The binder covers a largely hydrophobic stretch of β-sheet and its bordering loops on an AraC-type arabinose-binding/dimerisation domain-containing protein. It is a 68-residue minibinder that lays helix 1 across this surface and rests the end of helix 3 alongside.

Target sequence, possibly one domain of the protein: MKYQDKAQFEKANVFGKGNPNTAYAQYFKGNSFLNLLLKPGEPFVVANVTFEPGCRNNWHVHHATNGGGQILICTCGEGWYVEEGKEPVSLHEGSVLFIKPEVKHWHGAKKDSYFSHVAVEVPGENTSNEWLEAVSDDEYAKLA

Starting binder, the first lead: SEESEEELRKRLKKIAIILTAVIMMLRMPGKSLEEVIKATMEYLEKNGIDVTYKEAREQAEKIKELLQ

In silico complex, binder last:
């Protein structure tokens, strides 16, 4: 379902938007928000990530030599997931993705919807994230 | 456009099942799908969410296939 009204979206975004994603803002175009859902000491990271309409992250890769990757559980609104060399995937409430290690990709909100997903960091060995180029307005505009 | 209260509750229940199954699967490496389903249902029921075996199995199977 598309959400253009902030107040309606915030009621439906039950995992909460949390705080501005200032630590990673340089790797996003538009405004995103991060809410850590598990306390420190848990075995892996679970967070709700919220994107304002048109907001998306840069191309990036999740590195790991064993295990690793990221699971996205789309909870509210509509978004895009794009892997290098593949057709864009439309995201909605209930969409579940496993982003494998070493796959260059980006994701974010559609131009006409707020979007949120829970991110689950899959445990692994020698994990890291490599942030690459931004997704330009021209490239983003080619999406429907 | 506004979701009906019933539609919202169904969506949130499905998401709760998915998230719980993902968490259980990651916490229970090497356990069978049936063990993960049971743990998922027990957690949801303990937290006041009525879930059928069919509902839990459907999501757990999809997640297992996804993570292969």
């Amino acid at each position: 379902m598309k959400y253009q009204d902030k107040a309606q979206f915030e009621k439906a975004n039950v995992f909460g938007k949390g705080n501005p994603n200032t630590a990673y803002a340089q790797y996003f175009k538009g405004n995103s928000f991060l809410n850590l859902l598990l306390k420190p000491g848990e075995p892996f990271v679970v967070a709700n990530v919220t994107f304002e309409p048109g907001c998306r992250n840069n191309w990036h890769v999740h590195h790991a030599t064993n295990g690793g990757g990221q699971i996205l559980i789309c909870t509210c609104g509509e978004g895009w997931y794009v892997e290098e060399g593949k057709e864009p995937v439309s995201l909605h409430e209930g969409s579940v993705l496993f982003i494998k290690p070493e796959v260059k990709h980006w994701h974010g909100a559609k131009k006409d919807s707020y979007f949120s997903h829970v991110a689950v960091e899959v445990p692994g060995e020698n994990t890291s994230n490599e942030w690459l180029e931004a997704v330009s307005d021209d490239e983003y505009a080619k999406l429907a | 456009s506004e979701e009906s209260e019933e539609e919202l509750r169904k969506r949130l229940k499905k998401i709760a099942i998915i998230l719980t199954a993902v968490i259980m699967m990651l916490r229970m490496p090497g356990k069978s799908l049936e063990e993960v389903i049971k743990a998922t249902m027990e957690y949801l029921e303990k937290n006041g969410i009525d879930v059928t075996y069919k509902e839990a199995r459907e999501q757990a199977e999809k997640i297992k296939e996804l993570l292969q």

All structures and outcomes here are computed predictions, with none confirmed by experiment.

## Round 1

In binder helix 1, I15 lies against target F15 and T75, and R27 against target F44. What do I15→Y and R27→K do together?

Prediction: The pair is expected to enhance affinity and is carried forward. Both positions keep their partners, and Y15 adds a hydrogen bond to the target T75 backbone. Binder R11 gains one to the target A12 backbone, while binder E3 and V22 lose contact with target M1 and I73, respectively. The new bonds may contribute, but neither substitution can be credited alone.

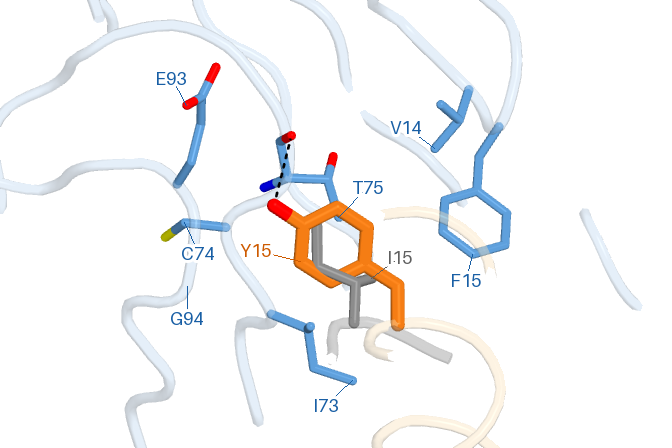
I15→Y near target F15, T75 and E93, with the old side chain gray, the new one orange and target residues blue. In every panel, a dashed line is a polar contact in that particular model; the discussion ignores those that don't recur across predictions.

## Round 2

Binder L26, in helix 1, touches target F44, while L67, in helix 3, meets target I71 and F98. How do L26→Y and L67→M fare?

Prediction: They are expected to hurt badly, and the current lead stands. The variant cannot be placed reliably on the target, so no contacts are available to explain the loss.

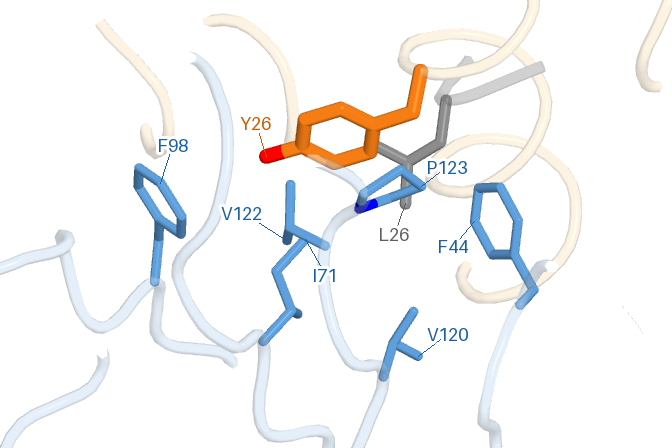
L26→Y beside target F44, V122 and P123.

## Round 3

Binder A21, in helix 1, makes no lasting contact with the target. Does A21→L matter?

Prediction: It is expected to reduce affinity and is dropped. Leucine finds no steady partner either, so the contacts leave this unexplained.

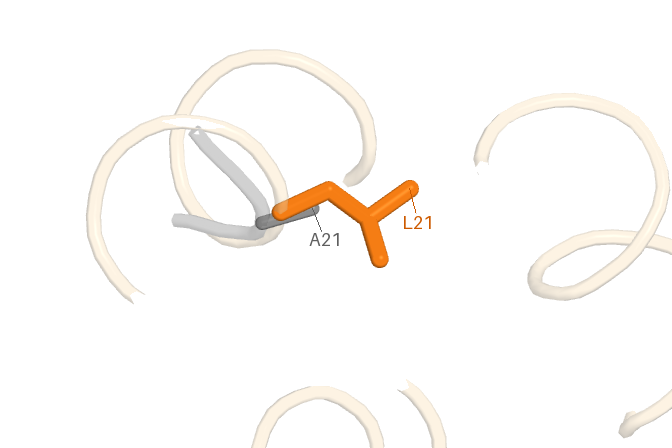
A21→L, with no target residue near enough to draw.

## Round 4

Binder L12, in helix 1, rests on target V14, whereas E58, in helix 3, has no regular target partner. What follows from L12→V and E58→K?

Prediction: The modelled interface is about as good as before, and neither is kept. V12 still reaches target V14 and K58 remains unengaged, suggesting that a smaller hydrophobic side chain suffices at position 12.

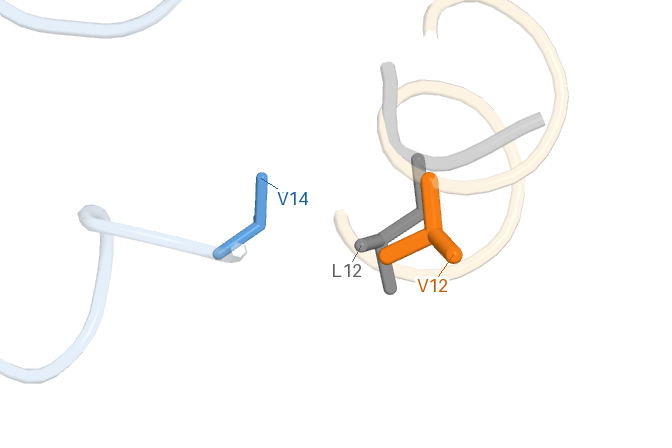
L12→V next to target V14.

## Round 5

In helix 1, binder L8 contacts target V14, and L26 contacts target F44. What happens with L8→D and L26→Y?

Prediction: They are predicted to destabilize the complex severely and are discarded. No dependable binding arrangement emerges. Tyrosine at 26 is shared with round 2, making it a suspect, though a carboxylate beside a valine could also be costly.

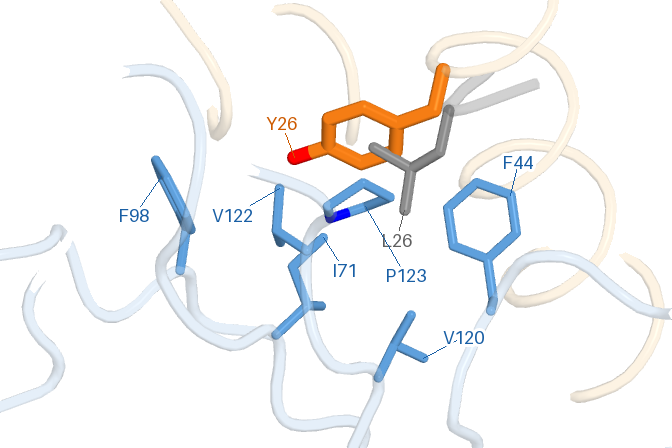
L26→Y among target F44, I71, F98 and P123.

## Round 6

Binder L8 touches target V14, and Y15 lies against target F15 and T75, hydrogen bonding to the latter's backbone. What is the effect of L8→I with Y15→I?

Prediction: The modelled interface deteriorates, so the current lead remains. I8 loses steady contact, and I15 keeps the packing without the hydrogen bond, although binder E3 gains a bond to target Y3. Either loss could be responsible.

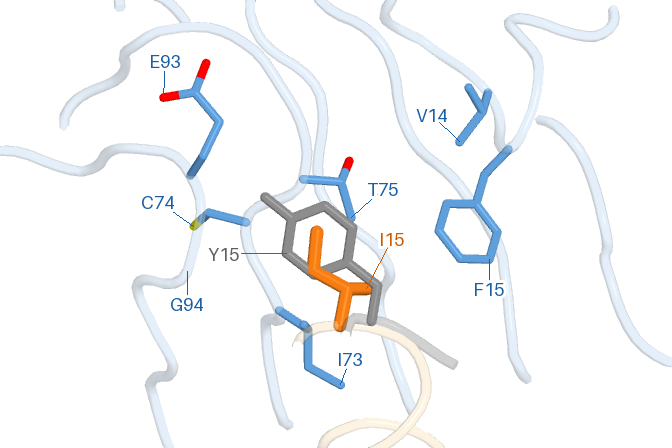
Y15→I near target V14, F15 and T75.

## Round 7

With binder L8 on target V14 and binder L26 on target F44, how do L8→I and L26→P play out?

Prediction: The variant is expected to be a far weaker binder and is set aside. Its position on the target is uncertain. Proline lacks the amide hydrogen that a helix uses for bonding and may distort helix 1, but its effect is not isolated.

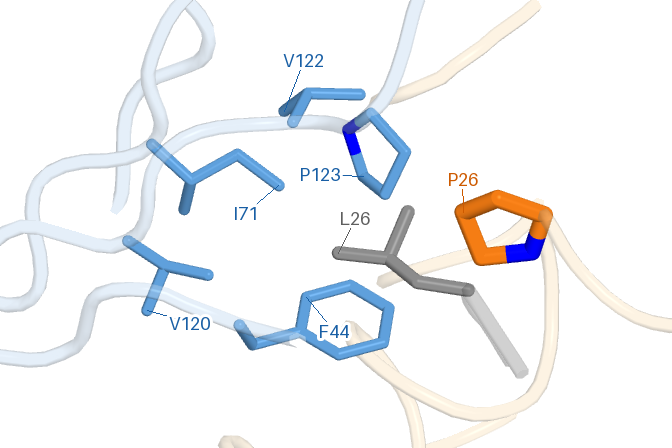
L26→P beside target F44, V120 and P123.

## Round 8

Binder Y15 contacts target F15 and T75, including the backbone hydrogen bond, and I18, a helical turn along, touches target I73. What comes of Y15→V and I18→M?

Prediction: The pair is expected to reduce affinity and is not retained. V15 keeps both packing partners, and M18 reaches target V96 as well as I73. The hydrogen bonds from position 15 to target T75 and from binder R11 to target A12 disappear, which may outweigh the added contact.

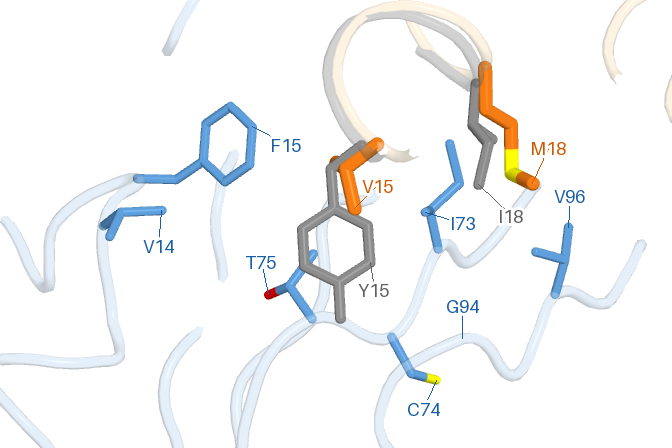
Y15→V and I18→M with target F15, I73, T75 and V96.

## Round 9

Binder L19, in helix 1, sits against target F15 and I73, and L66, in helix 3, covers target V96, L97 and F98. How does the complex respond to L19→F and L66→I?

Prediction: These are predicted to destabilize it, and both leucines stay. The old partners remain, and F19 also reaches target V118. The ring or the β-branched isoleucine may fit less comfortably, but the contacts do not show why.

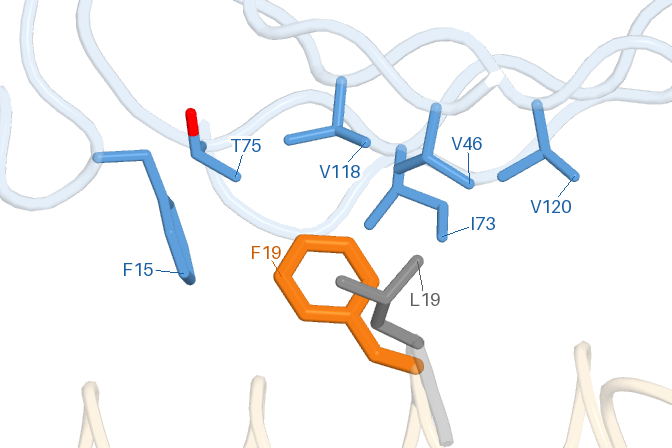
L19→F among target F15, V46, I73 and V118.

## Round 10

Binder L26 leans on target F44, and L66 on target V96, L97 and F98. What do L26→K and L66→M bring?

Prediction: The modelled interface deteriorates sharply, and both are rejected. No trustworthy placement is found. A charge beside target F44 would plausibly be unfavorable, though this round alone cannot separate the substitutions.

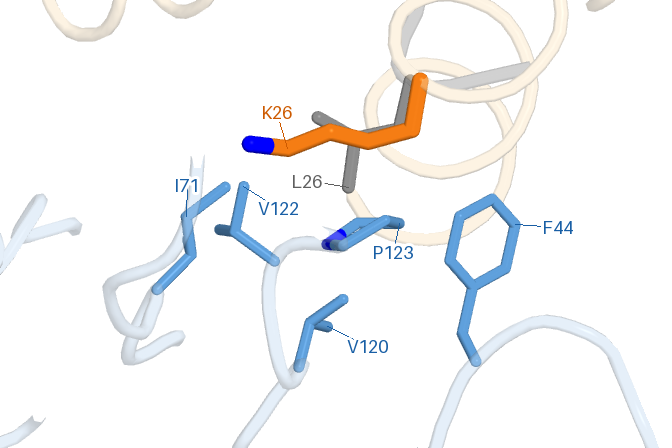
L26→K, laid onto the earlier design's pose, near target F44 and P123.

## Round 11

What does L66→M do alone, at the binder position facing target V96, L97 and F98?

Prediction: It is expected to leave affinity essentially unchanged, so L66 stays. Methionine holds the same partners and adds target I71. This tolerance points to L26→K as the main cause of the loss in round 10.

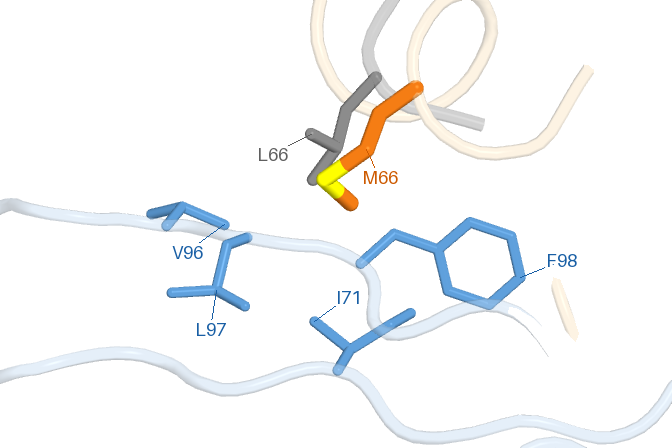
L66→M against target I71, V96, L97 and F98.

## Round 12

Binder L67 contacts target I71 and F98, and the terminal Q68 just grazes target K100. What results from L67→F and Q68→F?

Prediction: They are expected to reduce affinity greatly and are dropped. F67 retains target I71 but loses F98, and F68 has no consistent partner. A rigid ring may be unable to sit between those residues as leucine does, although position 68 could share the blame.

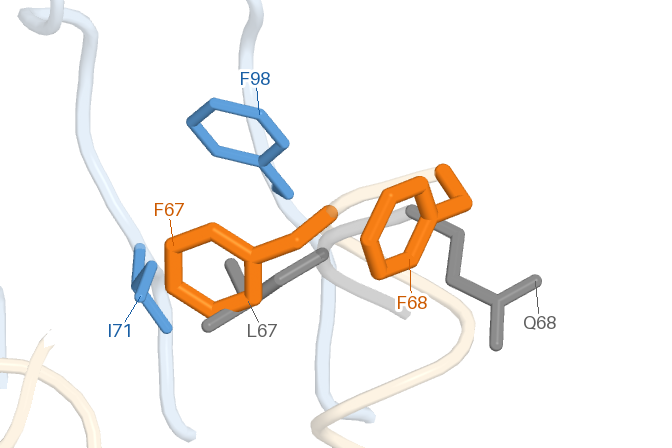
L67→F and Q68→F with target I71 and F98.

## Round 13

Binder L8 lies against V14 in a target loop. How does L8→R fare?

Prediction: It is predicted to stabilize the complex and joins the current lead. R8 keeps the V14 contact and hydrogen bonds to the target K11 backbone. Binder R11 now touches target A12, and binder Y15 bonds to the target G94 backbone. Arginine probably suits this loop because its aliphatic stem can pack while its tip reaches a carbonyl.

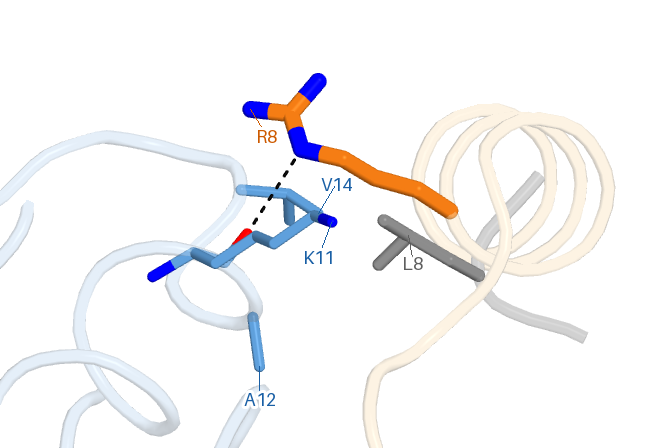
L8→R beside target K11, A12 and V14.

## Round 14

Binder I18 rests on I73 in the target sheet. What does I18→Y change?

Prediction: The variant is expected to be a weaker binder, so I18 stays. Y18 adds target V96, but binder L19 loses target I73, and binder R11 shifts its packing from target A12 to E93. The larger side chain may nudge the helix out of place.

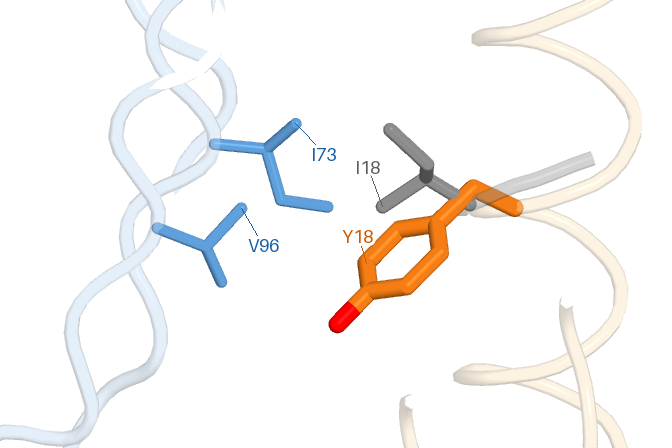
I18→Y over target I73 and V96.

## Round 15

Binder L12 touches target V14. Binder Y15 now contacts target F15, T75 and E93, with hydrogen bonds to E93 and the G94 backbone. What happens with L12→V and Y15→I?

Prediction: The modelled interface improves, and both are carried forward. V12 keeps target V14, and I15 keeps target F15 and T75. The tyrosine's bonds go, as do binder R11's salt bridge to target E93 and packing against A12, and binder L19's contact with target V46. In exchange, binder R11, I18 and V22 settle against target E93, V96 and I73, respectively.

Better seating on the sheet may compensate. Each substitution appeared earlier in a pair that brought no gain, so their value probably depends on neighbors such as R8.

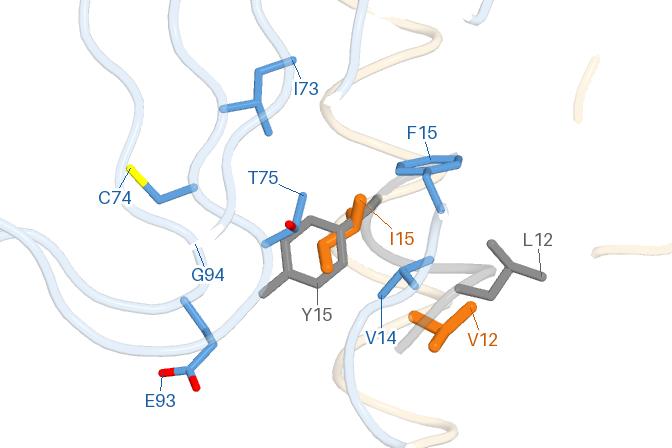
Y15→I and L12→V near target V14, F15, T75 and E93.

## Round 16

Binder E2, in the opening loop, brushes target M1 and Q8, while A16, in helix 1, has no persistent contact. What do E2→V and A16→N do?

Prediction: Together they are expected to help, and both enter the current lead. V2 and N16 only skim target M1 and F15, respectively, which explains little. Binder R8 gains a hydrogen bond to the target N13 backbone, so the benefit may be indirect.

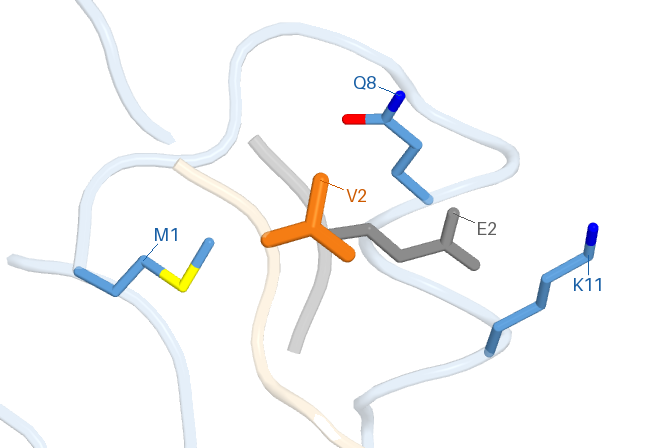
E2→V near target M1, Q8 and K11.

## Round 17

Binder N16 lightly touches target F15, and I18 sits on target I73 and V96. What follows from N16→I and I18→F?

Prediction: They are expected to hurt considerably, and neither is kept. Both positions retain their partners, and binder L19 and I23 gain target V118 and V46, respectively. However, binder R8 and R11 lose their hydrogen bonds to the backbone of target K11, A12 and N13. As in round 14, a ring at 18 may displace the helix, though I16 could contribute.

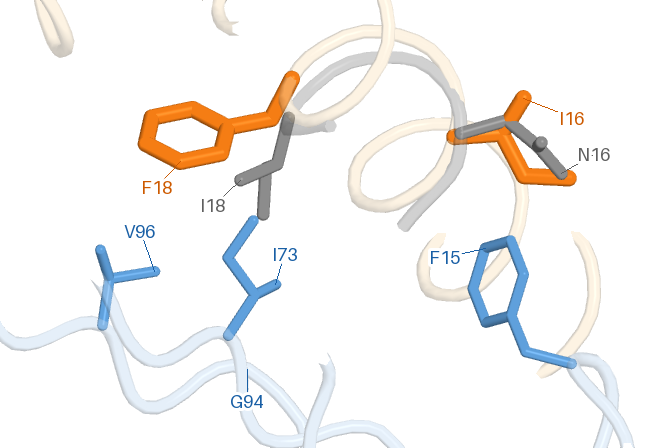
I18→F and N16→I with target F15, I73, G94 and V96.

## The final design

The best design comes from round 16 and is expected to be a far stronger binder than the start, with a confidently modelled interface. It carries E2→V, L8→R, L12→V, A16→N and R27→K.

Final sequence: SVESEEERRKRVKKINIILTAVIMMLKMPGKSLEEVIKATMEYLEKNGIDVTYKEAREQAEKIKELLQ

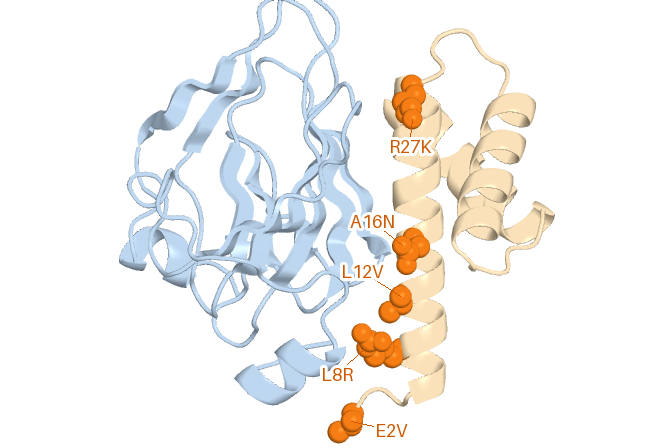
The final complex, with the target pale blue, the binder pale orange and side chains that differ from the start as orange spheres.

The predictions favor an aliphatic binding face. Binder V12, I15, I18, L19 and V22 cover the target from V14 and F15 across the sheet around I73. Binder I23 and L26 meet target F44, while L66 and L67 cover the patch around target F98. Methionine is tolerated at 66, and the choice between tyrosine and isoleucine at 15 appears to depend on context.

At the edges, the favored design uses long, basic side chains. Binder R8 bonds to the backbone of target K11 and N13, binder R11 bonds to that of target A12 and T75, and binder K27 forms a salt bridge with target E42. Of these, only R8's predicted benefit is isolated.

The predictions argue against aromatic rings at 18, leucine at 21 and, above all, replacing L26 with lysine, tyrosine or proline. Phenylalanine at 19, 67 or 68 is also suspect, though, as at 26, the evidence comes from paired substitutions. Overall, they favor moderately sized hydrophobic side chains over the sheet, with polar groups reaching the target backbone at its rim.